Interviewer: A phenylalanine on a strand of the target, bacterial 6-phosphogluconolactonase, meets both helices and a strand of our 78-residue minibinder.

The target is: MALAGGKTPMPFYRMLSLECLPWERLYFYLTDERFVPLNSPQSNYKNIRENLGAKAKIIYVNTELPLKDACVDYSQKLPQSLDVCLLGVGEDGHTASLFPNSPCFAITPKVCTSVAPDGTQRVSLSYQYLNSSCVVIFALKGEEKRKVYEKLLKGEDIPASKVKGKRKTFIIYST

The starting binder is: MSERDRLINIIVIAFADYMINGGRLFRRVLRRIRRYRPTRRTRRRRRRARRRGPNEYIVVDEEDEENLVDELIAEMLQ

Structure prediction before any mutation:
């Protein structure tokens, strides 16, 4: 299962951490990562680990490696395809770290790099790899997401519209 | 249904319950998925969820969130 960062899913990760799940059969990945130290407040790994708890097997991006080596290392640890991919959608329509006005430079078929609008380097799952997922879940929360939610429903030209599950795609919007 | 598919359904529906109901129905959802046996579809039930394209998806208005989780379980286990 690939997990997104951001504020929306964090309470859900906390809720999962309290349950008797088959943790030995569950493997967790990141949809994207900020290329910062793993102990940074900006690290998706750090925030997800803190909420999901110690029982989860989280395959992280080793941001101590040079950027391209980190992408190759992460790509080698990814499964052939994901069962579930949990994604947010930014107000600009981005998902993972796939931005509307910035290319994602493929390092491997599964992993690419991008630069966010704030200038930070990102490691992201590629469009190709996200689209190999069995189930994709888009999560949008709050009134500020209403416009981008409507764009996604209409299939407008935003990055999130280019991603779907092979079996199912869910778009979950909550105010 | 395979154990993999059951785990996928648990995750999807638990997340939907979290987003819509704050996770209030999570344990009820787990029991229903564990015990669910498809018998027949609800014939006259109007769903808040909508399908789009070749894949199934759910669009939820917050005002009617509690019943949707049960509908999601039924749809996922068909």
């Amino acid at each position: 299962m690939a997990l997104a960062g951001g504020k929306t899913p964090m309470p859900f990760y906390r809720m999962l951490s309290l349950e008797c799940l088959p943790w030995e059969r569950l493997y967790f990945y990141l949809t994207d990562e900020r290329f910062v130290p793993l102990n940074s407040p900006q690290s998706n790994y750090k925030n997800i680990r803190e909420n999901l708890g110690a029982k989860a097997k989280i395959i992280y991006v080793n941001t101590e490696l040079p950027l391209k080596d980190a992408c190759v290392d992460y790509s080698q640890k990814l499964p052939q395809s994901l069962d579930v991919c949990l994604l947010g959608v930014g107000e600009d329509g981005h998902t993972a770290s796939l931005f509307p006005n910035s290319p994602c430079f493929a390092i491997t078929p599964k992993v690419c790099t991008s630069v966010a609008p704030d200038g930070t380097q990102r490691v992201s799952l590629s469009y190709q790899y996200l689209n190999s997922s069995c189930v994709v879940i888009f999560a949008l929360k709050g009134e500020e997401k209403r416009k981008v939610y409507e764009k996604l429903l209409k299939g407008e030209d935003i990055p999130a519209s280019k991603v779907k599950g092979k079996r199912k795609t869910f778009i979950i919007y909550s105010t | 249904m395979s154990e993999r598919d059951r785990l996928i359904n648990i995750i999807v529906i638990a997340f939907a319950d979290y987003m819509i109901n704050g996770g209030r129905l999570f344990r009820r959802v787990l029991r229903r998925i564990r015990r669910y046996r498809p018998t027949r579809r609800t014939r006259r039930r109007r769903r808040r969820a909508r399908r789009r394209g070749p894949n199934e998806y759910i669009v939820v208005d917050e005002e009617d969130e509690e019943n949707l989780v049960d509908e999601l379980i039924a749809e996922m286990l068909q």

How do they fit together?

Designer: That residue is target F170. The binder's first helix lies across the hydrophobic surface between it and target F12, while the binder's strand pairs with target T169. All structures and binding outcomes here are computed, and none is measured.

Interviewer: What happens with A16L/G23S/E62R?

Designer: Binder A16 and G23 graze target I172 and M15 respectively, and E62, in the third helix, has no lasting partner. Predicted affinity decreases. L16 and S23 press against those same residues, and R62 makes a backbone hydrogen bond with target Y173. The binder shifts, so the added bulk may disturb the wider fit.

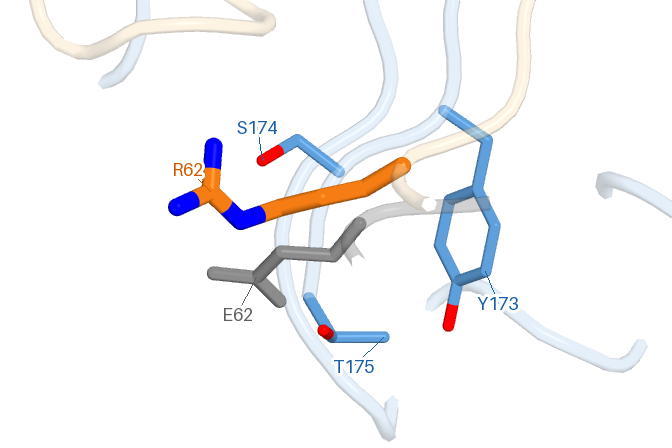
E62R is shown near target Y173, S174 and T175, with the old side chain gray, the new one orange and target residues blue. Here and below, any dashes link polar atoms that lie close in one sampled model; only those that persist from model to model count as bonds in the text.

Interviewer: And R4K/L7I/V59A?

Designer: On the first helix, R4 forms a salt bridge with target D83 and L7 rests on target P22. Strand residue V59 brushes target L153 and I171. The trial scores level with the start. Despite a shifted pose, K4 keeps the bridge and I7 the proline contact, probably because charge and hydrophobicity are conserved.

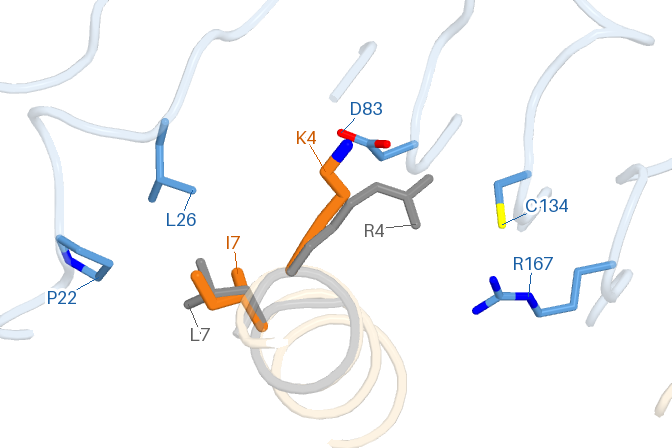
R4K/L7I is shown with target P22, D83 and R167.

Interviewer: What about M19S/I58L/E62R?

Designer: Binder M19 lies against target T8, A139 and I172, I58 meets target F170, and E62 is free. The predicted effect is strongly negative, with no reliable placement of the binder. Serine may be too short and polar to replace methionine, though the trial does not isolate it.

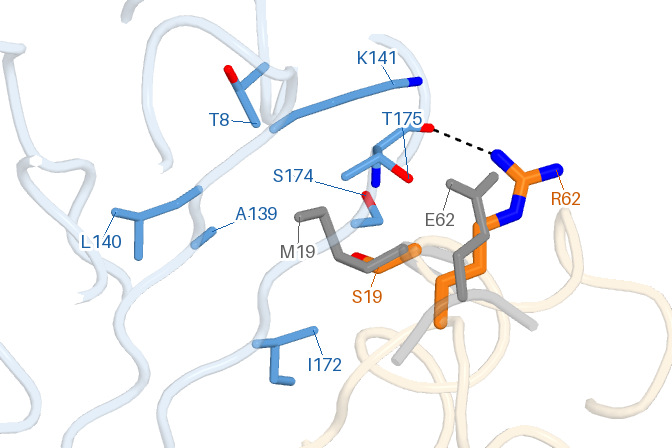
M19S/E62R is shown with target T8, A139, I172 and S174.

Interviewer: How does R4L/V59P/E62K fare?

Designer: This replaces the arginine paired with target D83, the lightly touching strand valine and the free glutamate. Predicted affinity is essentially unchanged. The pose moves, and L4 touches target D83 without a salt bridge, suggesting that this charge pair is dispensable.

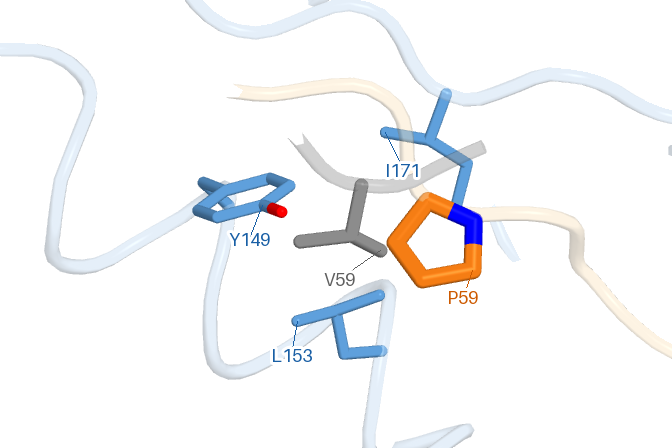
V59P is shown with target Y149, L153 and I171.

Interviewer: What of Y18L/F26V/V59F?

Designer: Binder Y18 hydrogen-bonds to the backbone of target T8 and covers target P11, F12 and M15. F26, on the second helix, touches target E19, and V59 makes only glancing contact. The variant scores far below the start. L18 loses the hydrogen bond, V26 loses contact, and F59 pairs with the target strand. Binder L7 and A14 also lose their packing, so the gain along the strand may come at the first helix's expense.

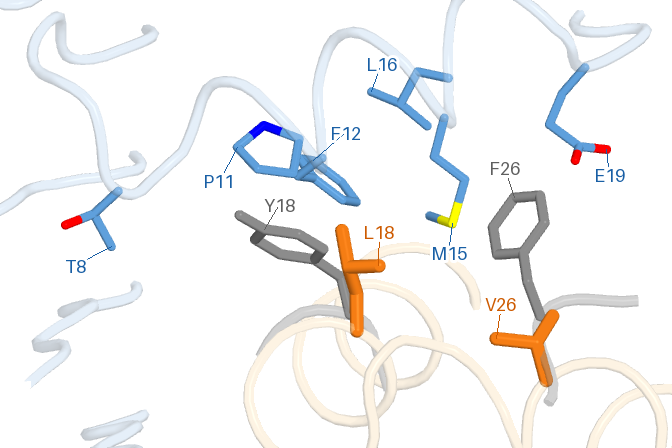
Y18L/F26V is shown with target T8, F12, M15 and E19.

Interviewer: And V12A/Y18W/E56D?

Designer: Binder V12 sits against target I137 and F170, Y18 bonds to target T8, and E56 skims target T169. Predicted affinity decreases sharply, and no dependable pose emerges. Alanine could leave a hydrophobic gap, or tryptophan could crowd its neighbours.

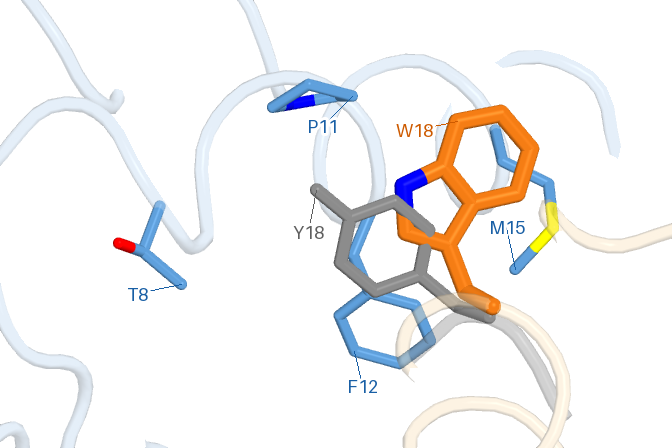
Y18W is shown with target T8, P11, F12 and M15.

Interviewer: What does I8V/Y18R/F26L do?

Designer: Binder I8 nestles against target D83, V84 and V135, while Y18 and F26 face the target stretch from T8 to E19. The predicted effect is large and negative. The binder's position is uncertain, so contacts cannot explain it, but altering several packing residues together may remove too much support.

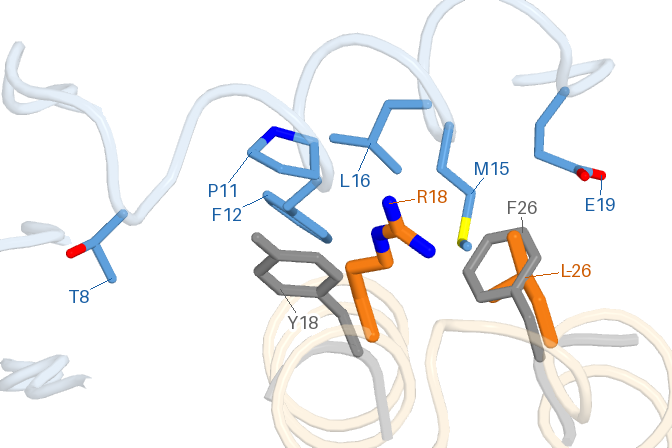
Y18R/F26L is shown with target P11, F12, M15 and E19.

Interviewer: And I8V/N55H/V60A?

Designer: Besides I8, this alters loop residues N55, against target R167, and V60, just reaching target Y149 and Y173. It scores about even with the start. V8 retains only target V84, while H55 hydrogen-bonds to the backbone of target R167 and T169. Gains and losses may cancel.

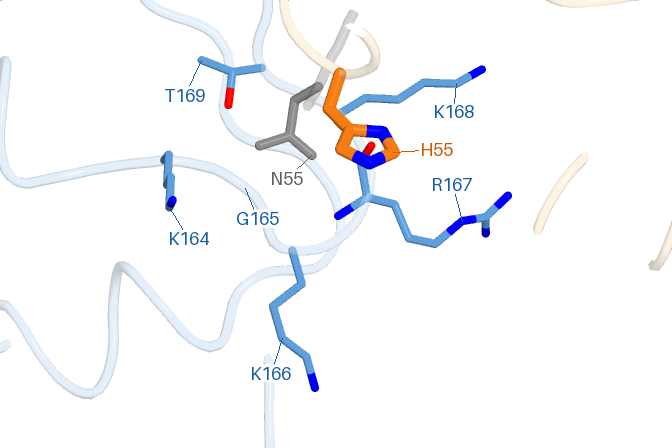
N55H is shown with target R167, K168 and T169.

Interviewer: What happens with F15Y/Y18E/M19K?

Designer: Binder F15 sits among target F12, L86, I137 and A139, with Y18 and M19 a helical turn along, by target T8. Predicted affinity decreases greatly, leaving no trustworthy pose. Putting a hydroxyl and two charges against a largely nonpolar surface is a plausible cause.

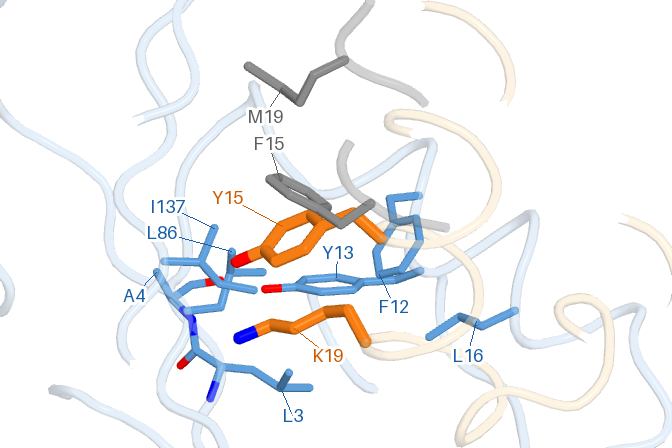
F15Y/M19K is overlaid on the earlier design's pose, with target F12, L86 and I137.

Interviewer: How about A16V/R52L/E56S?

Designer: Loop residue R52 hydrogen-bonds to the backbone of target L152 and L153. Binder A16 and E56 graze target I172 and T169 respectively. The predicted effect is neutral, so the start remains the best design so far. L52 gives up the bonds, while V16 settles against target I172, perhaps compensating.

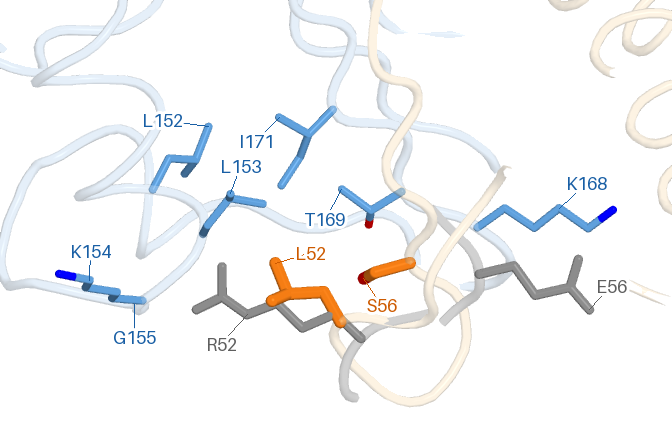
R52L/E56S is shown with target L152, L153 and T169.

Interviewer: And I10V/A14L/V60K?

Designer: On the first helix, I10 has no stable contact and A14 touches target F12. Binder V60 brushes target Y149 and Y173. This scores far above the start and becomes the best design so far, so all three changes carry forward. Their partners stay the same, but binder F26 now reaches target F12 and M15, and binder L68 reaches target F170. Leucine may fill the space beside target F12 better than alanine, though no single change can take the credit.

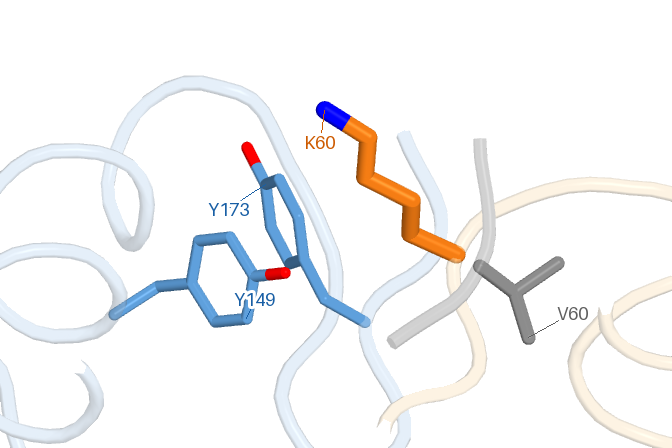
V60K is shown with target Y149 and Y173.

Interviewer: From there, what does F26Y/R52Q/N55W do?

Designer: Binder F26 covers target F12, M15 and E19, R52 bonds to target L152 and L153, and N55 meets target R167 and T169. Predicted affinity decreases steeply. Y26 keeps only target E19, and neither Q52 nor W55 holds a contact. Bulky tryptophan may help dislodge the loop.

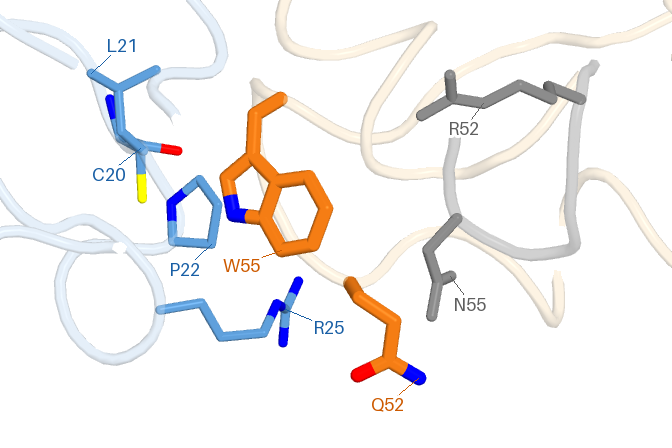
N55W/R52Q is shown with the old binder overlaid on the new pose, near target C20, L21, P22 and R25.

Interviewer: What about R4K/V29Y/R52L?

Designer: Binder R4 pairs with target D83 but lies near the positive target R167. V29, on the second helix, has no steady partner, and R52 has its bonds to the target backbone. Predicted affinity increases, and all three changes join the best design so far. K4 keeps the bridge without the close like charge, L52 lies against target L153, and Y29 stays free. Reduced repulsion might help, but R4K and R52L each appear in earlier neutral trials, so the cause is unsettled.

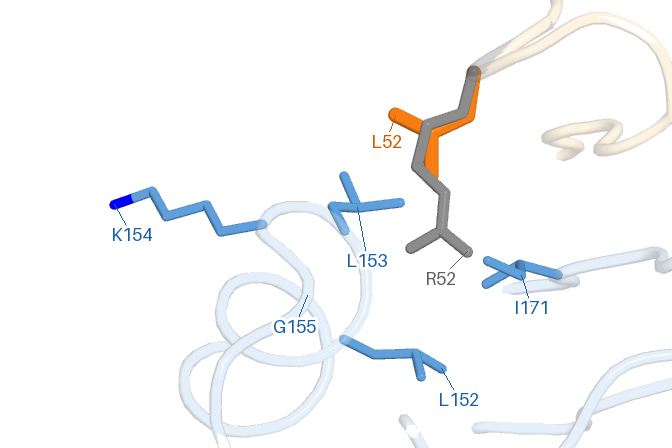
R52L is shown with target L152, L153 and I171.

Interviewer: And F15Y/F26V/Y57R?

Designer: Binder F15 occupies its hydrophobic pocket, F26 spans target F12 to E19, and strand residue Y57 lies on target K168 and F170. The variant scores far below the best design so far. Y15 stays in the pocket but loses target I172, V26 disengages, and R57 keeps the backbone pairing but loses target K168. Burying a hydroxyl may be costly, consistent with the earlier F15Y trial.

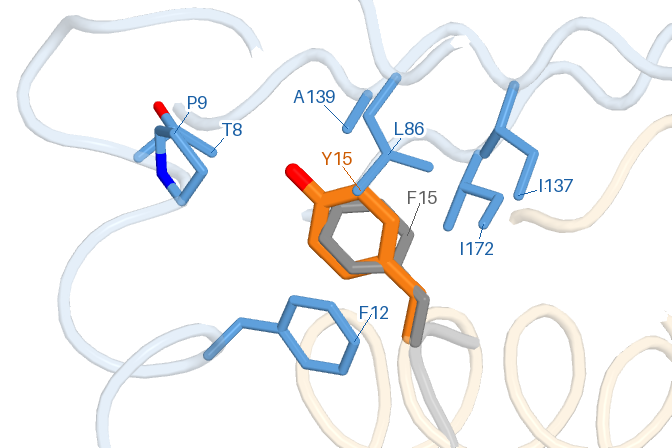
F15Y is shown with target F12, L86, I137, A139 and I172.

Interviewer: How does L14I/Y18E/N55G fare?

Designer: Binder L14 touches target F12, Y18 bonds to target T8, and N55 meets target R167 and T169. Predicted affinity holds about steady, and the changes are not kept. I14 reaches target F12, M15 and L16, E18 keeps the packing without the hydrogen bond, and G55 preserves the backbone pairing. Tyrosine therefore seems replaceable at 18, at least in this setting.

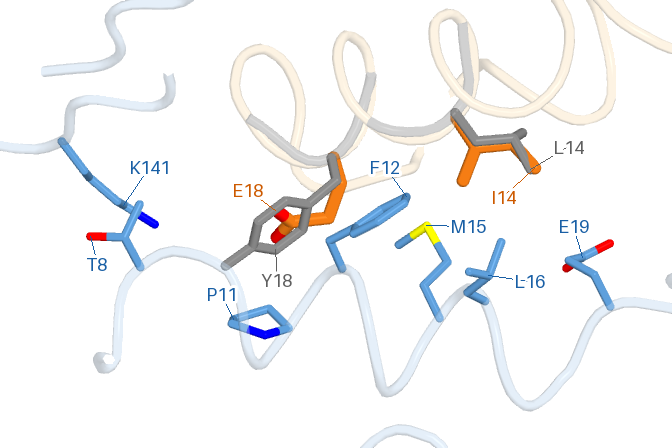
Y18E/L14I is shown with target P11, F12, M15 and L16.

Interviewer: What of L25R/F26G/A74E?

Designer: Of these binder residues, only F26 has stable contacts, with target F12, M15 and E19. The trial scores on a par with the best design so far, which stays in place. None of the new residues engages the target, suggesting that losing the ring at 26 does not by itself explain the earlier declines.

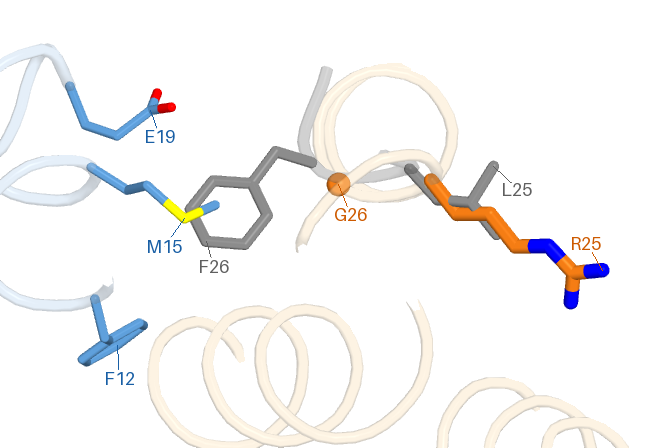
F26G/L25R is shown with target F12, M15 and E19.

Interviewer: And F15W/Y18L/Y57H?

Designer: Binder F15 fills the pocket by target L86, Y18 bonds to target T8, and Y57 pairs with target T169 and I171. The predicted effect is strongly negative, and the binder has no credible placement. Tryptophan may be too large for the pocket, although the other changes could contribute.

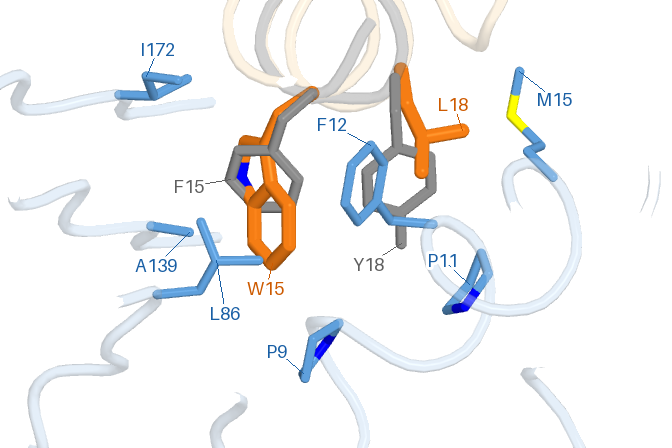
F15W/Y18L is shown with target F12, M15, L86 and I172.

Interviewer: Which design comes out best overall?

Designer: The one carrying R4K/I10V/A14L/V29Y/R52L/V60K. It scores far above the start, and its interface is predicted with confidence.

Its sequence is: MSEKDRLINVIVILFADYMINGGRLFRRYLRRIRRYRPTRRTRRRRRRARRLGPNEYIVKDEEDEENLVDELIAEMLQ

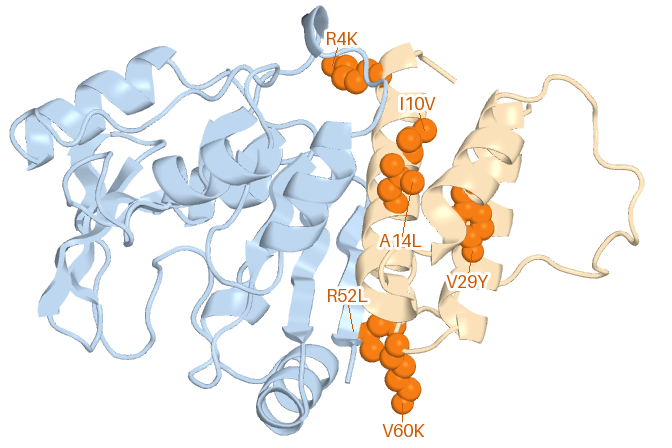
The final complex shows the target in pale blue and the binder in pale orange, with side chains that differ from the start as orange spheres.

Interviewer: What does this target want from a binder?

Designer: The predictions favor a hydrophobic helix face: binder I8 against target V84 and V135, V12 against target I137 and F170, F15 in the pocket by target F12 and L86, and M19 over target A139 and I172. Leucine or isoleucine appears to suit binder position 14. They also favor a strand whose backbone, at binder Y57 and V59, pairs with target T169, I171 and Y173. At the rim, binder E3, K4, D5 and E75 meet opposite charges on target R25, D83, R167 and K168 respectively.

Binder positions 4, 18 and 26 tolerate substantial changes in some combinations. The predictions argue against a hydroxyl or larger ring at 15, polar residues at 19, shrinking 12, tryptophan at 55 and replacing tyrosine at 57, though each warning is inferred from changes made together.